The target is a bacterial HTH arsR-type domain-containing protein.

Target sequence: MARAATTADAFNAVAEPRRRQILDLLAQRERPVNDLVELLGLAQPQVSKHLRVLREVDLVHVRDEGRQRMYRINPGPLRDIHDWLRKYEQFWTERFDLMDTVLQELIEEDADDHD

Starting nanobody, numbered sequentially along the chain: QVQLQESGGGLVQAGGSLRLSCAASGGAEDLVYMAWFRQAPGKAREFAAGINSVFESTDYEDSVKGRFTISRDNAKNTMYLQMNSLKPEDTAVYYCAARQGLFLFNPSEADAYDYWGKGTQVTVSS

Predicted structure:
């Protein structure tokens, strides 16, 4: 049993806006924690906690570079999540459009009945 | 500031080929997704092709799929569009666009792009 994230674990990890910001910054280049702290304007314990969550679901990796720990994205699982979310967004957009139409018709029927 | 400069446009006969280039500077290594949009006379600007440097993946609009090939040289921060089997309907101003964010669910949404070039004219005559 690999420690690879399940879909639910990975989805929950990327649902947090701060973790998406971290992923955006790491997609640009490897960074130490201090870069992320400065760029995000967050306290170091908050950034470290977010990095731990991302690392636990295998969305980021870390390596030692001298005295620094350098974080980087793990492109494979991230691409899988991105592709899955892209399909889901399109599905929900179509259903929301249909639901809005049906709801609007029901509201109009209720208004006419009261008059 | 990130700047995008297109080149390689011109006049070509139908069936011919052109290669467009988009050189990125001013922090260009931070660009994750780069794309080509095109705008034909009297029409809205529309997505043609895009490339994600992190996922190493490409997106193509259906009308150009199989004829256009997008690529990127990350060392030079330059994106290319090889356009083969050109048709008169490919006539347009071609714009380079780029974004820093990793997640892009609808590459056709122009508002999702942070930076734009000034465009290069491609004219395909019959």
């Amino acid at each position: 049993m690999a420690r690879a994230a399940t879909t639910a674990d990975a989805f929950n990890a990327v649902a947090e806006p701060r973790r998406r910001q971290i992923l955006d910054l790491l997609a640009q280049r490897e960074r130490p924690v201090n870069d992320l702290v400065e760029l995000l304007g967050l306290a170091q314990p908050q950034v470290s906690k977010h990095l731990r969550v991302l690392r636990e679901v295998d969305l980021v990796h870390v390596r030692d570079e001298g005295r620094q720990r350098m974080y980087r994205i793990n492109p494979g699982p991230l691409r899988d999540i991105h592709d899955w979310l892209r399909k889901y967004e399109q599905f929900w957009t179509e259903r929301f459009d249909l639901m809005d139409t049906v709801l609007q018709e029901l509201i109009e029927e209720d208004a006419d009945d009261h008059d | 500031q990130v700047q995008l400069q297109e080149s390689g446009g011109g006049l070509v006969q139908a069936g011919g080929s052109l290669r467009l280039s988009c050189a990125a500077s001013g922090g260009a290594e931070d660009l994750v997704y780069m794309a080509w949009f095109r705008q034909a006379p009297g029409k809205a600007r529309e997505f043609a092709a895009g490339i994600n440097s992190v996922f190493e993946s490409t997106d193509y609009e259906d009308s150009v799929k199989g004829r256009f090939t997008i690529s990127r040289d990350n060392a030079k921060n330059t994106m290319y569009l090889q356009m083969n089997s050109l048709k008169p309907e490919d006539t347009a101003v071609y714009y380079c666009a780029a974004r820093q964010g990793l997640f892009l669910f609808n590459p056709s949404e122009a508002d999702a792009y942070d930076y734009w070039g000034k465009g290069t004219q491609v004219t395909v005559s019959s």

All structures and binding effects here are computed rather than measured, and may be mistaken.

## Mutant 1

V54I, S57I, D59Y and L104M are predicted to destabilize the complex severely. No reliable pose emerges. In the starting nanobody, V54 rests on target A27 and I73, while D59 forms a salt bridge with target R86. Tyrosine cannot supply that charge, a possible cause among several. The starting sequence remains the working design.

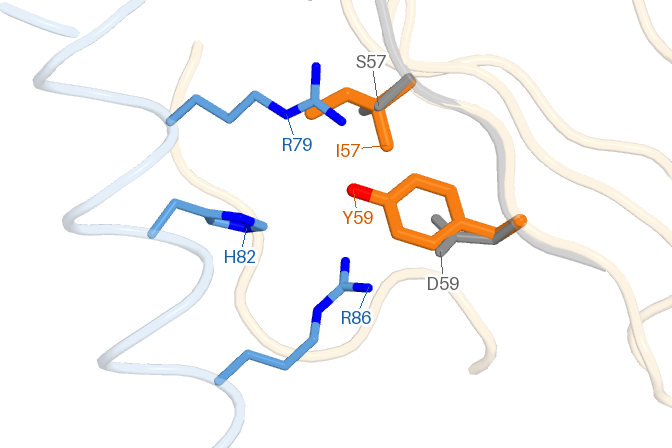
Replacements D59Y and S57I, overlaid on the earlier pose, with old side chains gray, new ones orange, and target R79, H82 and R86 blue. The close-ups each come from a single predicted structure, whose polar contacts are dashed; the description keeps to bonds found in a majority of the models.

## Mutant 2

With D30T, G101K, F105M and E109R, the modelled interaction gets stronger. In CDR1, T30 still touches target Q28 but gives up the salt bridge to target R29. In CDR3, K101 lies against target D24, which glycine only grazed, and R109 pairs with target D100. Flexible M105 keeps the phenylalanine's contacts with target H82, L85 and E89, though not R86. Adding positive charge near acidic residues may help, but no replacement is tested alone. This becomes the working design.

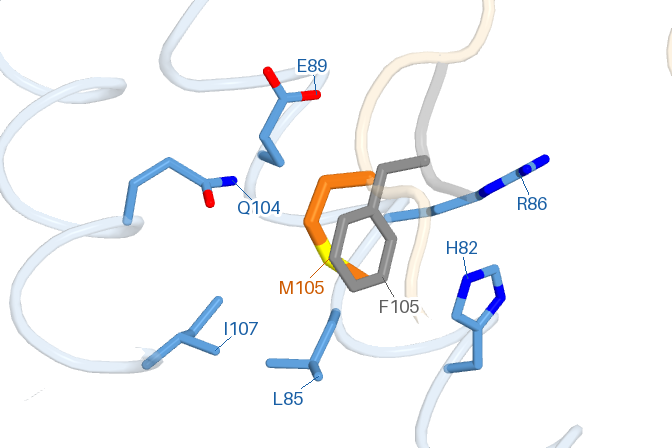
F105M beside target H82, L85, R86 and E89.

## Mutant 3

The mutant carrying V54Y, F55Y, D59N and L102V is expected to be a much weaker binder. Its placement is uncertain. In the working design, F55 in CDR2 lies against target L78, R79 and H82, with a backbone hydrogen bond to R79, and the L102 backbone bonds to target D24. Neighbouring tyrosines may crowd the interface, while neutral asparagine cannot form the salt bridge to target R86.

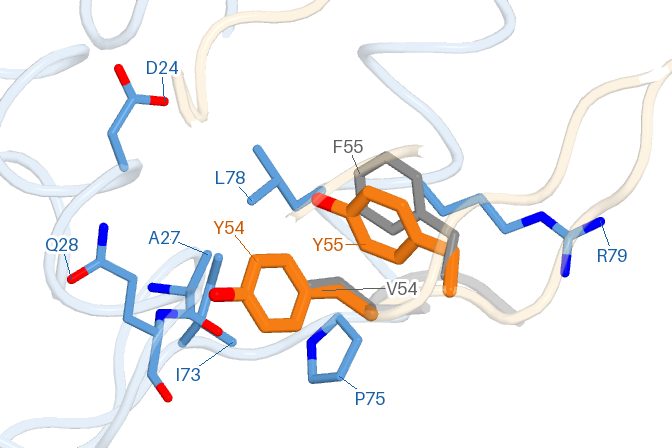
F55Y and V54Y overlaid on the earlier pose, near target A27, I73, P75, L78 and R79.

## Mutant 4

N52H, M105F and N106G make the modelled interaction far weaker. The nanobody shifts, and the restored F105 meets target L85 and W92, leaving H82 and E89. Binder P107 gains target E89, but F103 loses target L78, and the L104 backbone loses its hydrogen bonds to target H82 and R86. A rigid ring beside a flexible glycine may reshape CDR3. The working design stays.

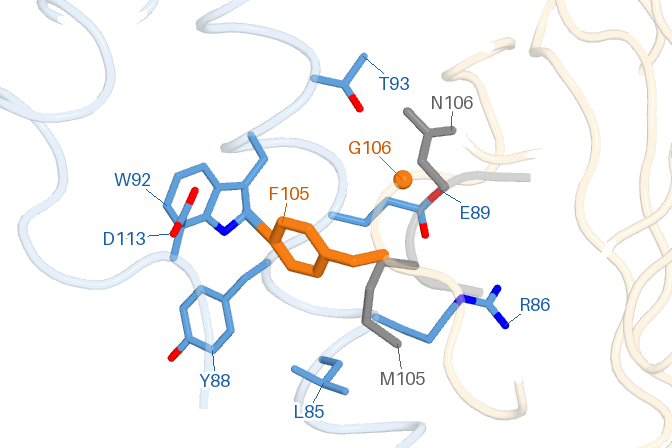
M105F and N106G near target L85, E89, W92 and T93.

## Mutant 5

Together, E29D, N52H and A110E are predicted to stabilize the complex. The shorter binder D29 forms a salt bridge with target R29, which glutamate hardly reached. H52 and E110 have no lasting target contact. Elsewhere, binder V54 gains target P75 and F103 loses target L78. The new charge pair is a plausible benefit, and N52H, shared with mutant 4, appears tolerable here. All three replacements enter the working design.

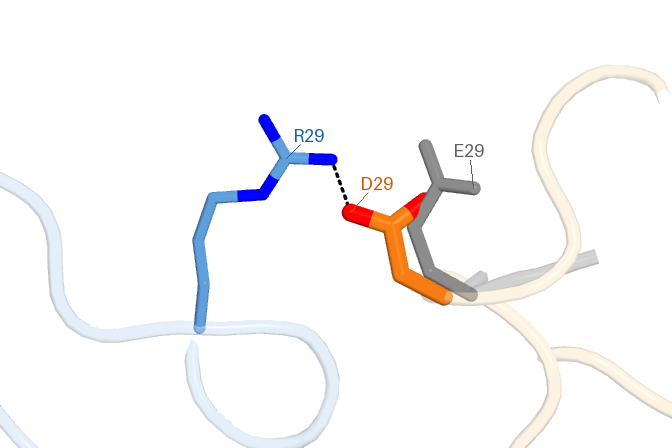
Binder replacement E29D beside target R29.

## Mutant 6

Adding V32L and L104I gives what is expected to be a stronger binder. Longer than valine, L32 reaches target Q28 as well as A27. The I104 backbone keeps the hydrogen bond to target H82 but loses the one to R86. Binder V54 also leaves target A27, and F103 leaves target I81. Better filling by leucine may outweigh these losses, though its share is not isolated. Both replacements carry forward.

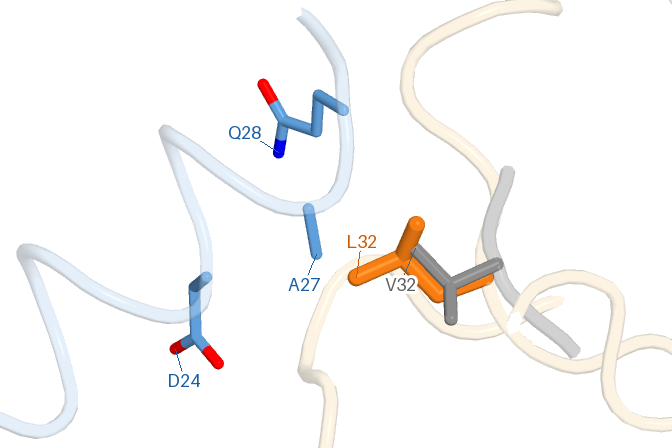
V32L near target D24, A27 and Q28.

## Mutant 7

For F103W with P107L, the predicted result is a strongly destabilized complex. Binder F103 touches target V14 and H82, whereas tryptophan leaves V14 and spreads over L78, I81, H82 and L85. L107 touches target R86 just as proline does. The contacts do not explain the decline; the larger ring or the loss of proline's rigidity might disturb CDR3. Neither replacement is kept.

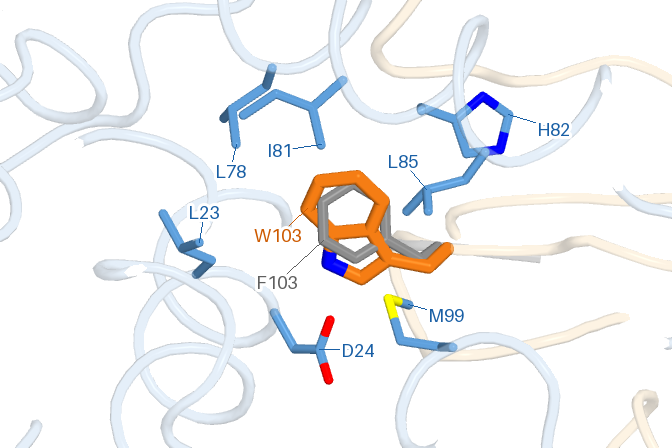
F103W among target L78, I81, H82 and L85.

## Mutant 8

The modelled interaction weakens sharply with F55V, D59A, L102R and R109K. No dependable arrangement is found. Valine offers less surface to target L78, R79 and H82, alanine cannot pair with target R86, and arginine brings charge where leucine touches nonpolar target L78. Binder R109 no longer has a steady partner in the working design, so its replacement seems less suspect. The mutant is dropped.

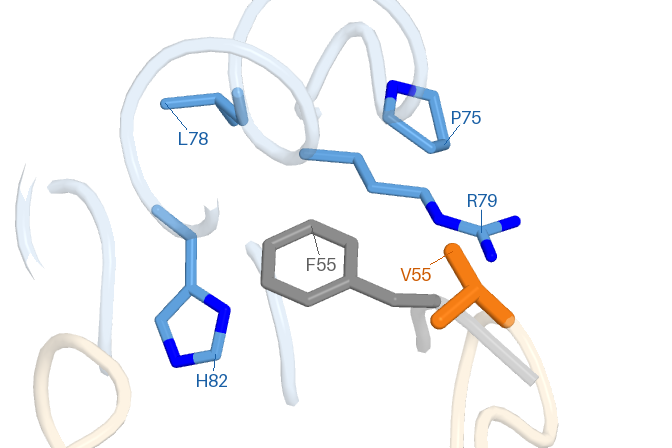
F55V overlaid on the earlier pose, near target P75, L78, R79 and H82.

## Mutant 9

T30S, F55Q, D59E and P107W are expected to yield a far weaker binder. The prediction settles on no clear pose. Glutamine replaces the ring against target L78 with a polar amide, and tryptophan adds bulk beside target R86. E59 preserves the negative charge facing that arginine, which is not enough in this combination. The working design is unchanged.

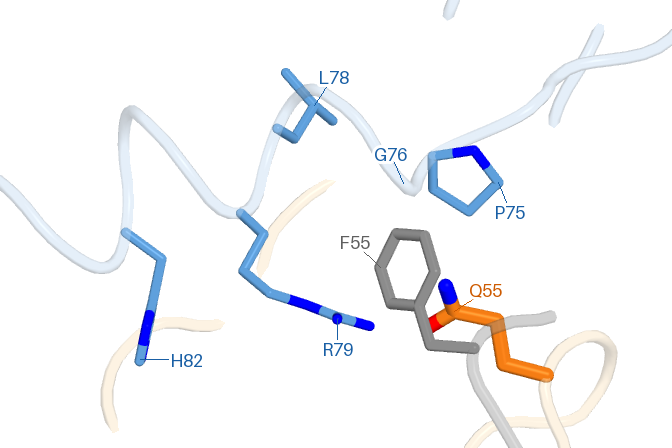
F55Q near target P75, L78, R79 and H82.

## Mutant 10

A large predicted destabilization follows L102F, F103L and M105N. The binding position becomes unclear. Swapping the leucine and phenylalanine preserves their combined hydrophobicity but moves the bulk, which may spoil the fit against target L78, V14 and H82. Asparagine is also a shorter, more polar partner for target L85 than methionine. These replacements are discarded.

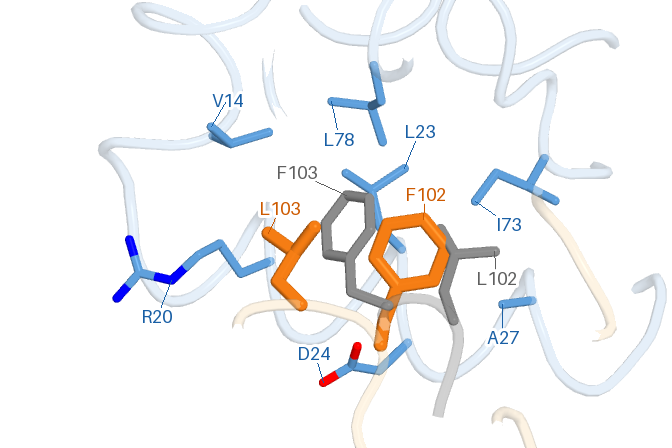
L102F and F103L near target V14, L23, D24 and L78.

## Mutant 11

With F55G and F103Q, the modelled interaction is much weaker. No convincing pose remains. Both replacements remove rings that touch target H82, one also covering target L78 and R79, the other V14. This suggests that at least one ring is an anchor, without showing which. The working design retains both.

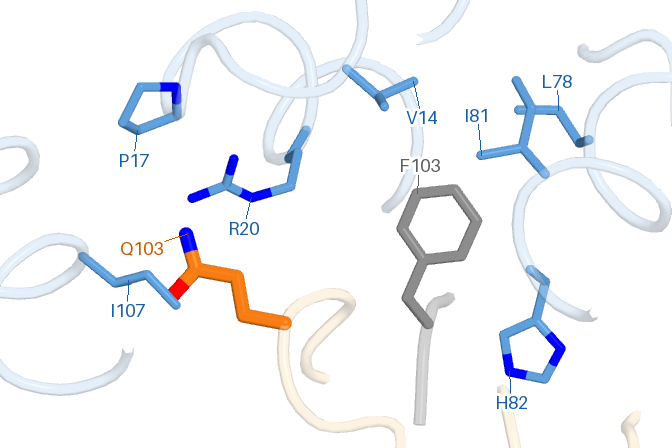
F103Q overlaid on the earlier pose, near target V14, L78, I81 and H82.

## Mutant 12

L32Y and Q100R are predicted to destabilize the complex greatly. The nanobody has no well-defined placement. Binder L32 sits against target A27 and Q28, and binder Q100 only brushes target D24 and Q28. Although arginine could in principle pair with D24, two larger side chains may overfill this area. Neither is adopted.

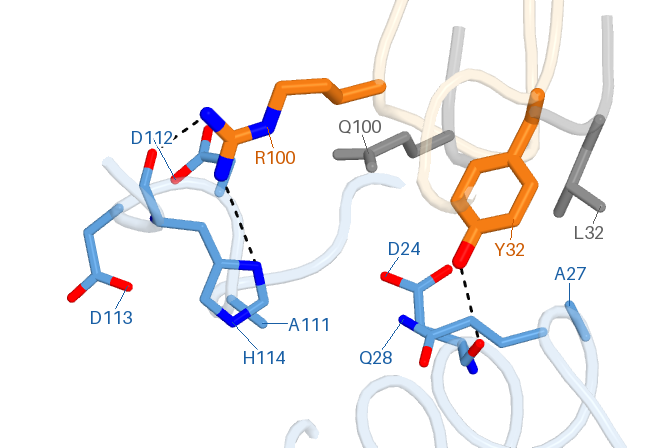
L32Y and Q100R near target D24, A27 and Q28.

## Mutant 13

Combining T30S, L32V, F55Q and L102T produces an expected binder far weaker than the working design. Its pose is unresolved. The smaller CDR1 side chains offer less to target Q28, although valine was compatible with earlier poses. The likelier problem is that positions 55 and 102 both turn polar where they touch target L78. The mutant is set aside.

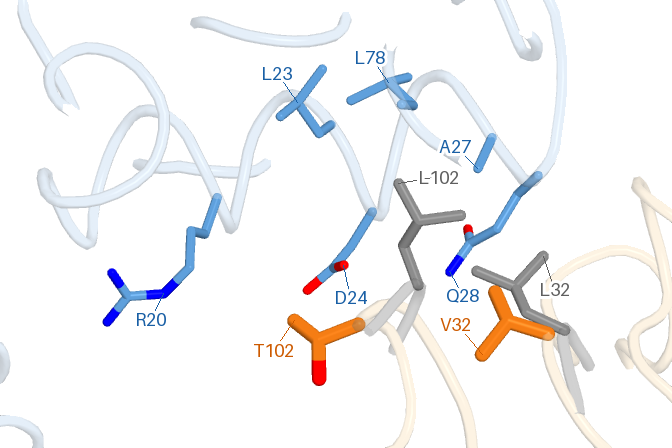
L102T and L32V overlaid on the earlier pose, near target D24, A27, Q28 and L78.

## Mutant 14

D29T, F55Y, S57T and L102F weaken the modelled interaction drastically. No trustworthy pose is obtained. Threonine at binder position 29 cannot form the salt bridge to target R29, and Y55 and F102 both add bulk around target L78. These last two also appear separately in mutants 3 and 10, but always with other replacements, so blame stays uncertain. The working design stands.

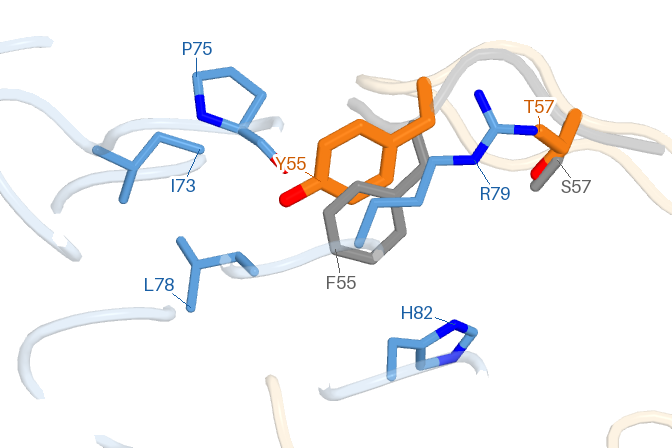
F55Y and S57T overlaid on the earlier pose, near target P75, L78, R79 and H82.

## Mutant 15

F55W, S57D and I104E leave the predicted complex far less stable. W55 keeps target L78, R79 and H82 and hydrogen-bonds to the backbone of P75, but the backbone bond to R79 disappears. D57 pairs with target R79 while approaching the like charge of target D83. E104 loses the backbone bond to target H82. Binder H52 gains a hydrogen bond to H82 and L102 gains target A27, while K101 and F103 leave target D24 and V14. Repulsion and a loosened CDR3 may outweigh the gains, and the mutant is not kept.

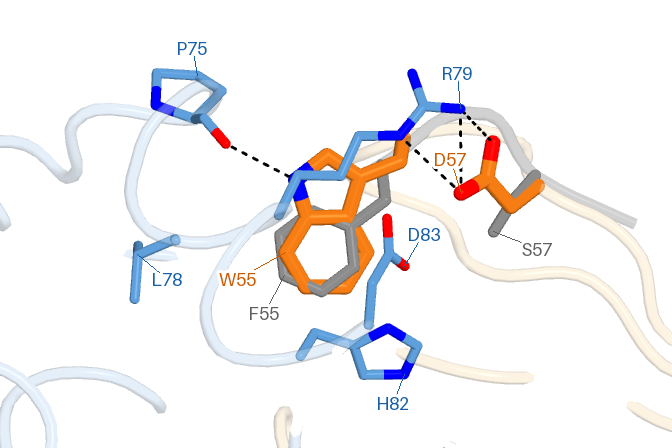
F55W and S57D near target P75, L78, R79, H82 and D83.

## The final design and the target's preferences

Mutant 6 is the best overall, carrying E29D, D30T, V32L, N52H, G101K, L104I, F105M, E109R and A110E. It has a confidently modelled interface and is expected to be a much stronger binder than the starting nanobody.

Final sequence: QVQLQESGGGLVQAGGSLRLSCAASGGADTLLYMAWFRQAPGKAREFAAGIHSVFESTDYEDSVKGRFTISRDNAKNTMYLQMNSLKPEDTAVYYCAARQKLFIMNPSREDAYDYWGKGTQVTVSS

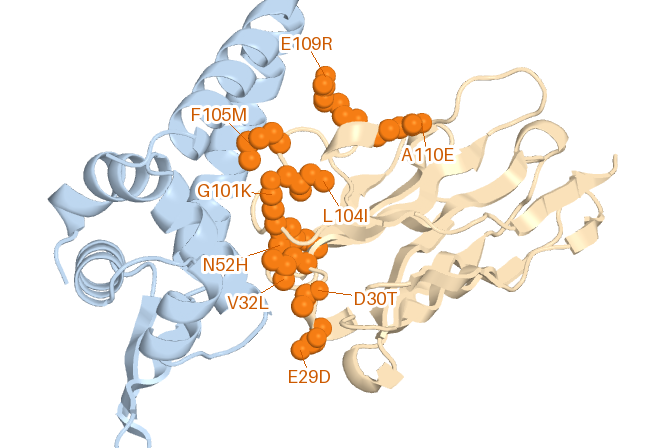
The final complex, with the target pale blue, the nanobody pale orange and changed side chains as orange spheres.

The predictions favor a closely fitted hydrophobic centre on the target's helices: binder F55 against target L78, R79 and H82, L102 against L78, and F103 against V14 and H82. Backbone hydrogen bonds from binder positions 55, 102 and 104 reach target R79, D24 and H82, respectively, so loop shape probably matters too.

Around this centre, they favor moderately sized nonpolar side chains, with binder L32 at target A27 and Q28, V54 at I73 and P75, M105 at L85, and P107 at R86. Binder T30 adds contact with target Q28. Charges are best matched, with binder D29 and D59 facing target R29 and R86, and binder K101 beside target D24.

The predictions disfavor shrinking, enlarging or adding polarity to the side chains at binder positions 55, 102 and 103. They also suggest caution with large rings at 32 and 54, replacing D59 or P107, and acidic residues at 57 and 104. Because every mutant combines replacements, each single-position preference remains an inference.